Researcher: The surface this antibody Fv covers, on a stress protein from Bacillaceae, is made largely of loops, with a hydrophobic patch and several charged side chains.

The target sequence is: MFIVGALCLSIASLTACRSNNTKTPTESKQEKKETKVTVDSIMIEFKNVGLQVENQTNLPQKKFGNLRKEGKRIVVPTLGEDKGGRLFEITKKEDLEKVNKYYDKLGNSAPMFFSHTHAKGNFLLQMNGDMKDEEFAKYKDVMDKFIK

The starting heavy chain (HC) and light chain (LC), each numbered sequentially rather than by an antibody scheme, are: VH: DVQLQESGPSLVKPSQTLSLTCSVTGDSITRGFWSWIRKFPGNRLEYMGFVKSDGSTYYNPSLKSRISITRDTSKNQYYLDLNSVTTEDTATYYCANTKDGYWGQGTLVTVSA VL: DIVLTQSPATLSVTPGNSVSLSCRASQSVLDLFHWYQQKSHESPRLLIKYADELHSGIPSRFSGSGSGTDFTLSINSVETEDFGMYFCQQLFSIPTTFGGGTKLEIK

Predicted structure:
Amino acid sequence: MFIVGALCLSIASLTACRSNNTKTPTESKQEKKETKVTVDSIMIEFKNVGLQVENQTNLPQKKFGNLRKEGKRIVVPTLGEDKGGRLFEITKKEDLEKVNKYYDKLGNSAPMFFSHTHAKGNFLLQMNGDMKDEEFAKYKDVMDKFIK
Amino acid sequence: DVQLQESGPSLVKPSQTLSLTCSVTGDSITRGFWSWIRKFPGNRLEYMGFVKSDGSTYYNPSLKSRISITRDTSKNQYYLDLNSVTTEDTATYYCANTKDGYWGQGTLVTVSA
Amino acid sequence: DIVLTQSPATLSVTPGNSVSLSCRASQSVLDLFHWYQQKSHESPRLLIKYADELHSGIPSRFSGSGSGTDFTLSINSVETEDFGMYFCQQLFSIPTTFGGGTKLEIK
Repeated sequence: MFIVGALCLSIASLTACRSNNTKTPTESKQEKKETKVTVDSIMIEFKNVGLQVENQTNLPQKKFGNLRKEGKRIVVPTLGEDKGGRLFEITKKEDLEKVNKYYDKLGNSAPMFFSHTHAKGNFLLQMNGDMKDEEFAKYKDVMDKFIK
Repeated sequence: DVQLQESGPSLVKPSQTLSLTCSVTGDSITRGFWSWIRKFPGNRLEYMGFVKSDGSTYYNPSLKSRISITRDTSKNQYYLDLNSVTTEDTATYYCANTKDGYWGQGTLVTVSA
Repeated sequence: DIVLTQSPATLSVTPGNSVSLSCRASQSVLDLFHWYQQKSHESPRLLIKYADELHSGIPSRFSGSGSGTDFTLSINSVETEDFGMYFCQQLFSIPTTFGGGTKLEIK
């Protein structure tokens, strides 16, 4: 951070005191400013490698709104009309495990609702169970490489 | 726009096999759950079974071993065979994907001598 | 099998008024629960999926609520096109099961 020149503006009544610091970091360097990983940046990365994440919409409050920081539904057209998954950002590890366990329990109790899930960092991806393992692996790969 | 259409006989004699075809357009039967459901006189609905994405099946125990559901992925069709029918099998038969809310128009099958 | 009990069996309403239809499950089905409309000689039409999600193309006067065992379909300001049969379905347990239906008719 680049900040401060010597700022002695001399109130010099009789002597000029000049600080000639041009300490502007010349580059707004993009610096090593950390790029924060978000739901949106993960979606962009999915799209950059050719994976489908269409019709991104916010999740309703009842879809873990009290546990998650953010969440979006996506559509993956090759799975069929209006089929896809959800990407959650959940900052407390305990809460992320609670949501992950919900999907596990759902698939065990209601086999028609089996889902693929993958957790990395503060993010959980849930995907329609009809997606082939090898296709879901591509989404996992992006998450594993892009997130921390 | 997913569409399902049943076809087959409207009249079957007791002890014969009832065979129906469901033709699906707008989606592939290699994804999801593809079901047969019937509606008896008096509006009672009974879930008969499904074939799912990997070709495996589920049959309602109420039908015991009388039911078979098969598919032909090259034609995007799936089928119902119900063996040894009686007059109690008279119903409107639907093919459906109820998880996603798609239903055929239904075909009335009467079992009568 | 999970039993779904719909009430009332018949509901008479003057167009413009609002109604609520009830469906009760014999055990919890979470929110894996759909509502359908079926008019004479037509296919069942999905109205509400997963207890409270309005299906695409369905008018906003329809809404669903509930979870677990008690579910409600509400129609705000009934229109003449709304008359017909309504039934519920649970998708939690296989075999999936249906309610006996509620007939919505003009008063």

How do they meet?

Modeller: Every structure and outcome here reflects how a prediction model sees the interface, and none is a laboratory measurement. The patch runs from target Ser109 to Phe113. LC Leu32, Tyr50 and Leu91 gather around target Phe113, while LC Phe92 meets Ser109, LC Ile94 meets Pro111 and HC Phe33 meets Met112. HC Lys99 lies against target Met112 and Phe113, hydrogen bonding to the methionine's backbone. Salt bridges reach target Lys62 and Lys83.

Researcher: What does LC Asp52→Ala do?

Modeller: The aspartate forms the salt bridge to target Lys62. Predicted affinity decreases, so the starting sequence remains the working design. The variant has no reliable pose, but losing the charge pair is a plausible cause.

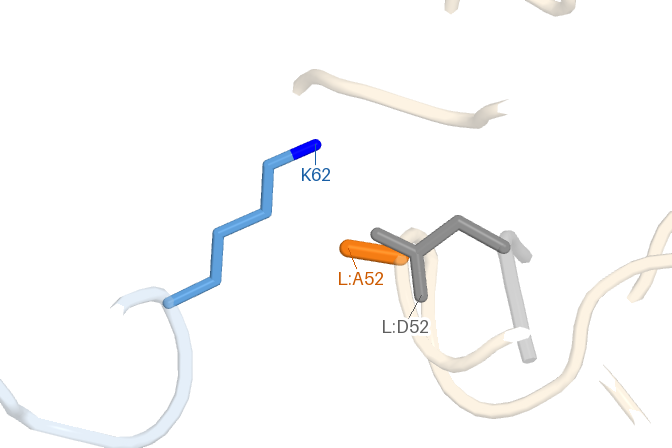
LC Asp52→Ala beside target Lys62, with the old side chain gray, the new one orange and the target's residues blue. The close-ups each come from a single predicted structure, whose polar contacts are dashed; only those that persist from model to model count as bonds in the text.

Researcher: And LC Thr96→Val?

Modeller: This CDR-L3 threonine has no consistent contact with the target. The mutation is computed to be favorable and joins the working design. Valine only grazes target Met112, but trading a hydroxyl for a methyl probably suits that nonpolar neighbor without adding bulk.

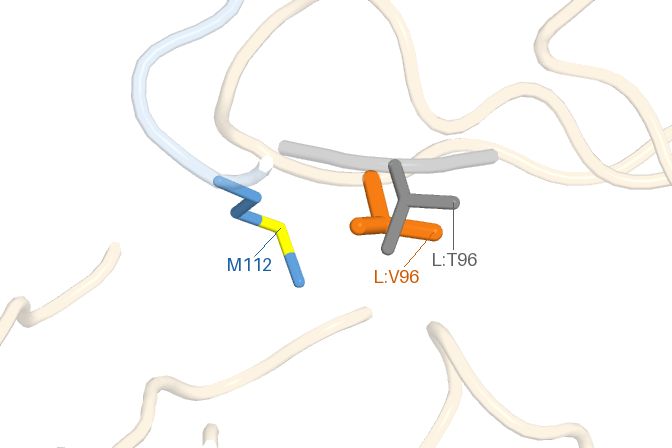
LC Thr96→Val beside target Met112.

Researcher: What about HC Asp100→Gly?

Modeller: This aspartate, in CDR-H3, pairs with target Lys83. Predicted affinity is far lower with glycine, which is not kept. No dependable pose emerges. Glycine removes the salt bridge and may also loosen the loop.

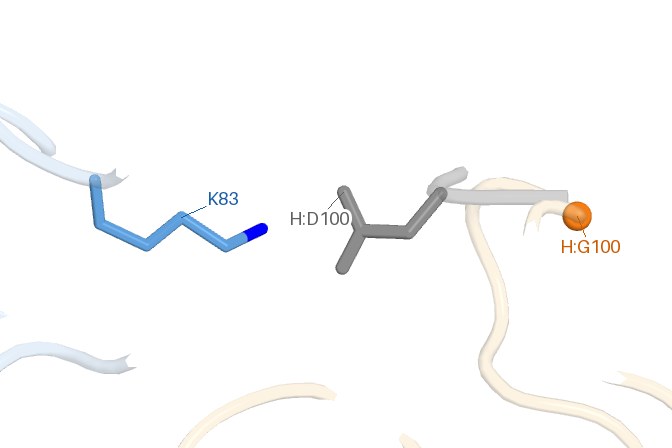
HC Asp100→Gly near target Lys83, with the variant laid onto the earlier design's pose.

Researcher: How does HC Asp27→Tyr fare together with LC Ile94→Trp?

Modeller: In the working design, HC Asp27 brushes target Gly80 and LC Ile94 rests against target Met112. The modelled interface deteriorates sharply, and both mutations are dropped. The binder cannot be placed with confidence. Tryptophan may crowd the hydrophobic patch, though either mutation could be responsible.

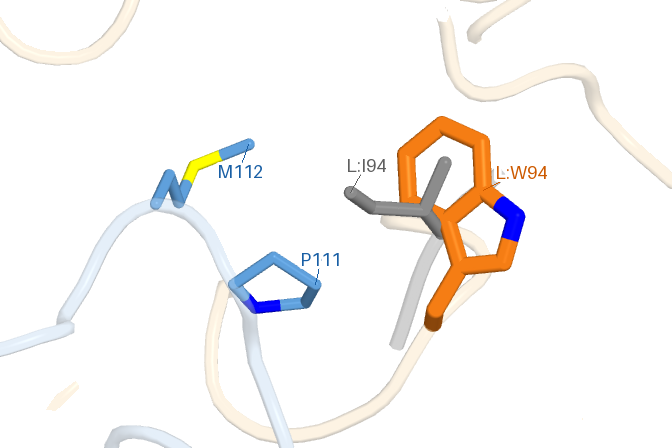
LC Ile94→Trp beside target Pro111 and Met112.

Researcher: What happens with HC Asp100→Tyr?

Modeller: Again the residue replaced is the one bridging to target Lys83. Predicted affinity increases, and this becomes the working design. Tyrosine lies against target Lys83 and hydrogen bonds to Asn128, while HC Asp27 takes over the salt bridge. HC Arg31 gives up its backbone hydrogen bond to target Leu79 and its contact with Gly80, instead resting on Asp130 and bonding to that backbone. The likely benefit is added packing and hydrogen bonding while the lysine's charge stays paired.

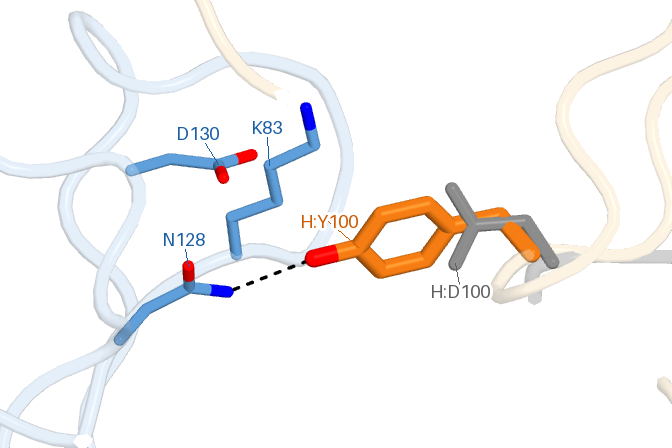
HC Asp100→Tyr among target Lys83, Asn128 and Asp130.

Researcher: And LC Tyr50→Gln combined with LC Phe92→Tyr?

Modeller: LC Tyr50 sits against target Phe113, and LC Phe92 against target Ser109 and Ala110. This variant is expected to be a stronger binder, so both mutations carry forward. The glutamine only skims Phe113, and the new tyrosine keeps the Ser109 contact. Elsewhere, HC Phe33 gains target Pro111 and LC Leu32 gains target Leu106. The binder may settle more snugly around the patch, but neither mutation can be credited alone.

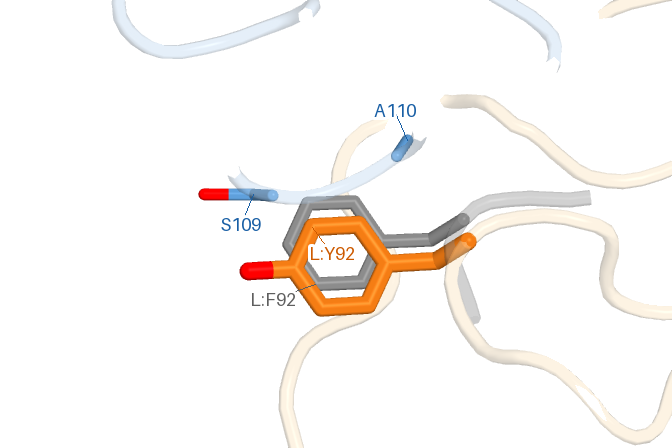
LC Phe92→Tyr beside target Ser109 and Ala110.

Researcher: What does LC Val96→Ile give?

Modeller: The valine by now sits firmly against target Met112. Isoleucine is computed to be strongly unfavorable, so valine stays. Isoleucine touches the same methionine, and the contacts do not explain the difference. There may be no room for an extra carbon.

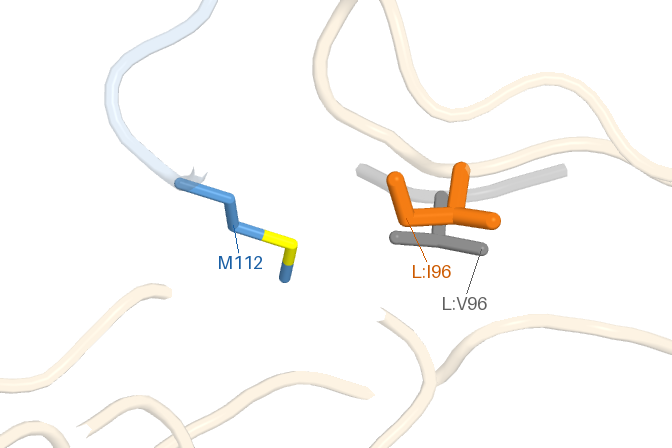
LC Val96→Ile beside target Met112.

Researcher: How about LC Ile94→Leu?

Modeller: This isoleucine also leans on target Met112. Predicted affinity is about the same, and the working design keeps isoleucine. Leucine makes only light contact with the methionine while HC Phe50 closes against it, so the changes may offset each other.

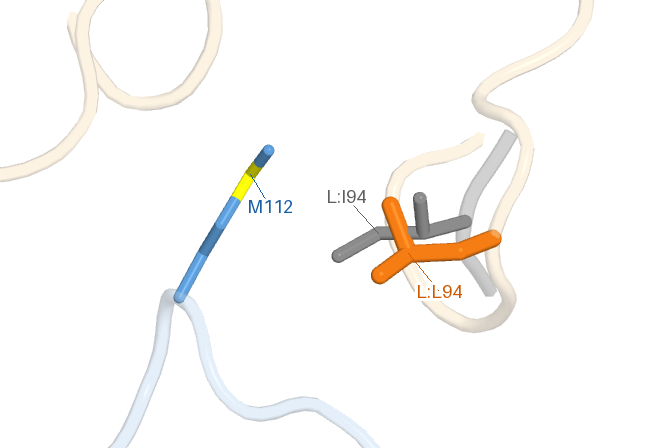
LC Ile94→Leu beside target Met112.

Researcher: What comes of HC Tyr100→Arg with LC Leu30→Gly?

Modeller: The tyrosine engages target Lys83 and Asn128, while the CDR-L1 leucine just reaches target Leu106. The variant is expected to be a much weaker binder and is set aside. Its placement is uncertain. Arginine could repel the lysine, and glycine could make its loop more flexible, but their effects cannot be separated.

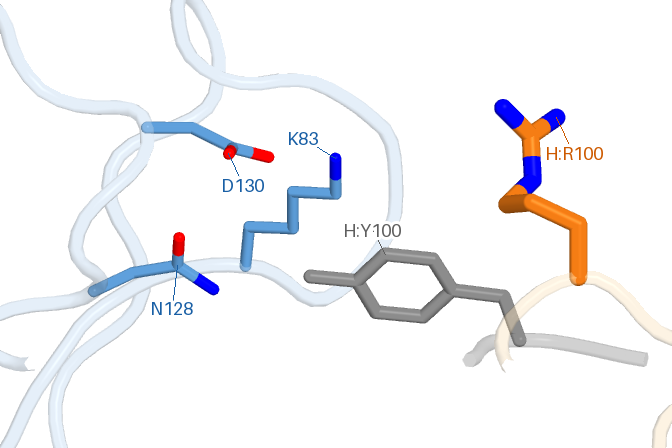
HC Tyr100→Arg among target Lys83, Asn128 and Asp130.

Researcher: And LC Glu53→Ser?

Modeller: This CDR-L2 glutamate has only a glancing contact with target Lys62. The modelled interface neither improves nor deteriorates appreciably, so glutamate remains. The pose shifts, leaving serine lightly touching target Ser10. Neither side chain appears to contribute much, though the shift complicates the comparison.

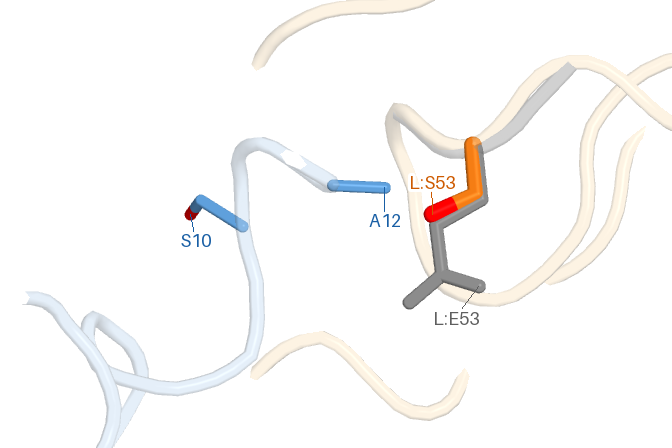
LC Glu53→Ser near target Ser10 and Ala12, with the old binder laid onto the new pose.

Researcher: What is the effect of LC Tyr92→Glu?

Modeller: The tyrosine lies against target Ser109. Predicted affinity decreases steeply, and the mutation is not retained. Glutamate hydrogen bonds to that serine, HC Lys99 gains packing with target Met112, and LC Asp52 with target Lys62. Those additions apparently cannot make up for losing an aromatic ring and putting a charge beside a hydrophobic patch.

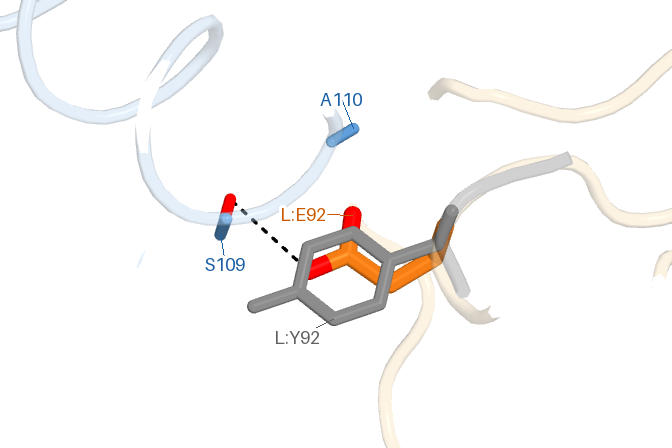
LC Tyr92→Glu beside target Ser109 and Ala110.

Researcher: How does HC Phe50→Tyr compare?

Modeller: This CDR-H2 phenylalanine grazes target Met112. Predicted affinity is essentially unchanged, and phenylalanine stays. Tyrosine makes the same faint contact, which suggests that its hydroxyl is tolerated but finds no useful partner.

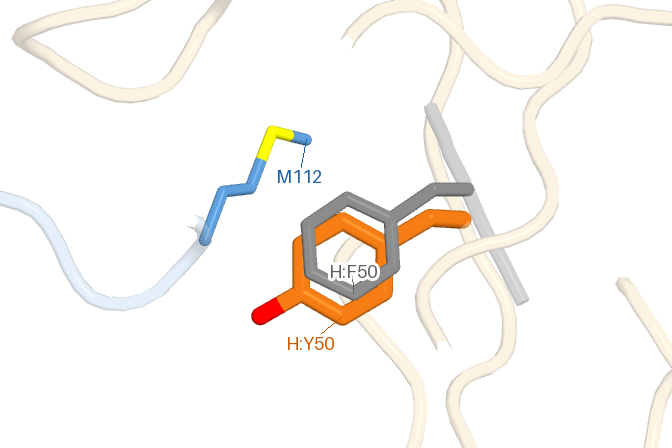
HC Phe50→Tyr beside target Met112.

Researcher: What about LC Leu32→Val plus LC Asp52→Glu?

Modeller: The leucine spans target Leu106 and Phe113, and the aspartate pairs with target Lys62. The combination is computed to be unfavorable, so neither is adopted. Valine keeps Phe113 but loses Leu106, and glutamate replaces the salt bridge with packing and a backbone hydrogen bond to Lys62. HC Arg31 also loses a salt bridge that it makes with target Glu135 in the working design. HC Phe50 gains packing with target Met112 and LC Asp31 a hydrogen bond to target Tyr102, but the losses seem to weigh more. Either mutation could be the cause.

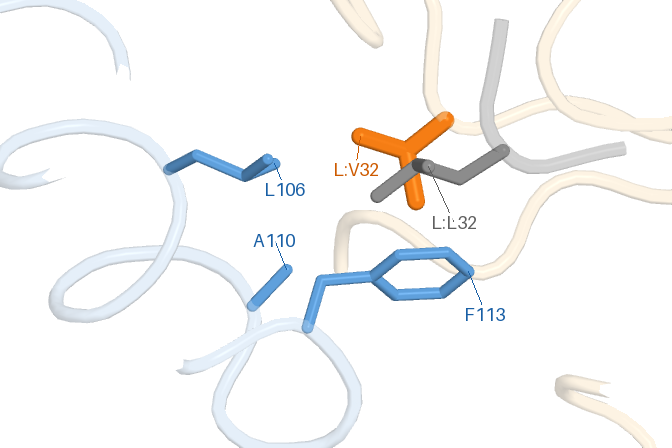
LC Leu32→Val among target Leu106, Ala110 and Phe113.

Researcher: And HC Tyr100→Trp?

Modeller: The tyrosine rests on target Lys83 and bonds to Asn128. With tryptophan the modelled interface deteriorates greatly, leaving the working design as it is. There is no trustworthy pose to inspect, but the larger ring lacks the hydroxyl and may not fit.

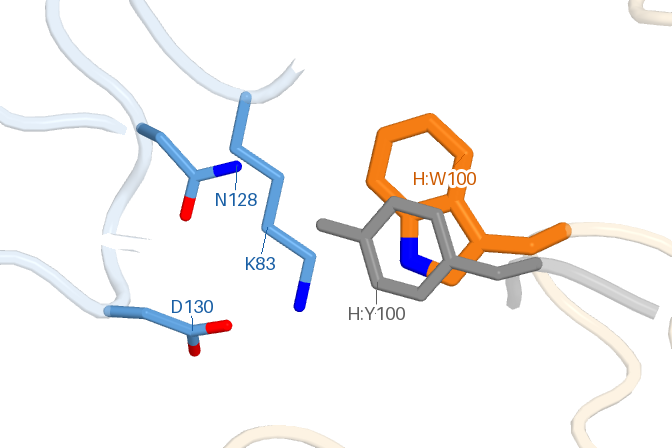
HC Tyr100→Trp among target Lys83, Asn128 and Asp130.

Researcher: What does HC Tyr100→Asn do?

Modeller: It replaces the same partner of target Lys83 and Asn128. Predicted affinity is much lower, so tyrosine is retained. Asparagine scarcely reaches the lysine, and HC Arg31 loses its hydrogen bond to target Asp130 and its salt bridge to Glu135, although LC Asp52 gains packing with target Lys62. Asparagine probably suffers from having neither aspartate's charge nor tyrosine's reach.

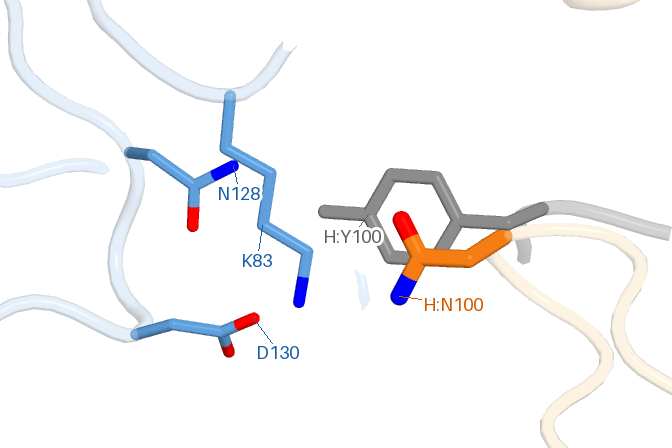
HC Tyr100→Asn among target Lys83, Asn128 and Asp130.

Researcher: Which design comes out best overall?

Modeller: The one carrying HC Asp100→Tyr with LC Tyr50→Gln, Phe92→Tyr and Thr96→Val. Its predicted affinity is far higher than at the start, and its interface is modelled with moderate confidence.

Its sequence is: VH: DVQLQESGPSLVKPSQTLSLTCSVTGDSITRGFWSWIRKFPGNRLEYMGFVKSDGSTYYNPSLKSRISITRDTSKNQYYLDLNSVTTEDTATYYCANTKYGYWGQGTLVTVSA VL: DIVLTQSPATLSVTPGNSVSLSCRASQSVLDLFHWYQQKSHESPRLLIKQADELHSGIPSRFSGSGSGTDFTLSINSVETEDFGMYFCQQLYSIPVTFGGGTKLEIK

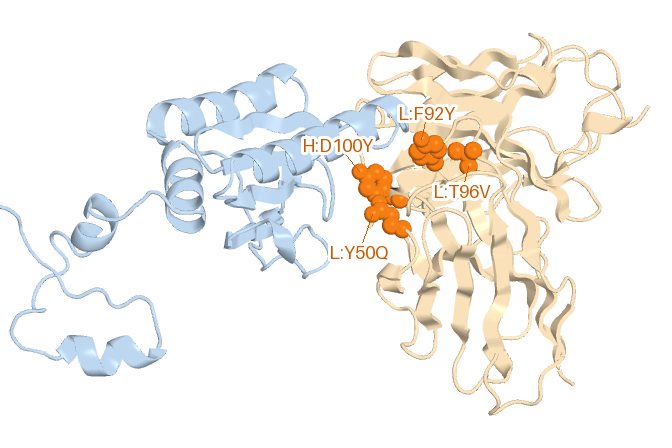
The whole final complex, with the target pale blue, the binder pale orange and side chains that differ from the start as orange spheres.

Researcher: So what does this target want from a binder?

Modeller: The predictions favor a closely fitted, mostly nonpolar cover for the patch. HC Phe33, LC Ile94 and LC Val96 surround target Met112, while LC Leu32 and Leu91 meet target Phe113, and HC Lys99 bonds to the backbone there. LC 96 does best with small, nonpolar valine, and LC 92 with an aromatic ring against target Ser109. LC Gln50 and Tyr92 are supported only as a pair.

Around the patch, they favor specific polar partners: LC Asp52 for target Lys62, HC Tyr100 for target Lys83 and Asn128, HC Asp27 for that lysine's charge, and HC Arg31 for target Asp130 and Glu135. Leucine at LC 94, serine at LC 53 and tyrosine at HC 50 are tolerated without gain.

They disfavor glycine, asparagine or tryptophan at HC 100, isoleucine at LC 96, glutamate at LC 92 and alanine at LC 52. Arginine at HC 100, tryptophan at LC 94 and valine at LC 32 are suspect too, although each appears only alongside another mutation.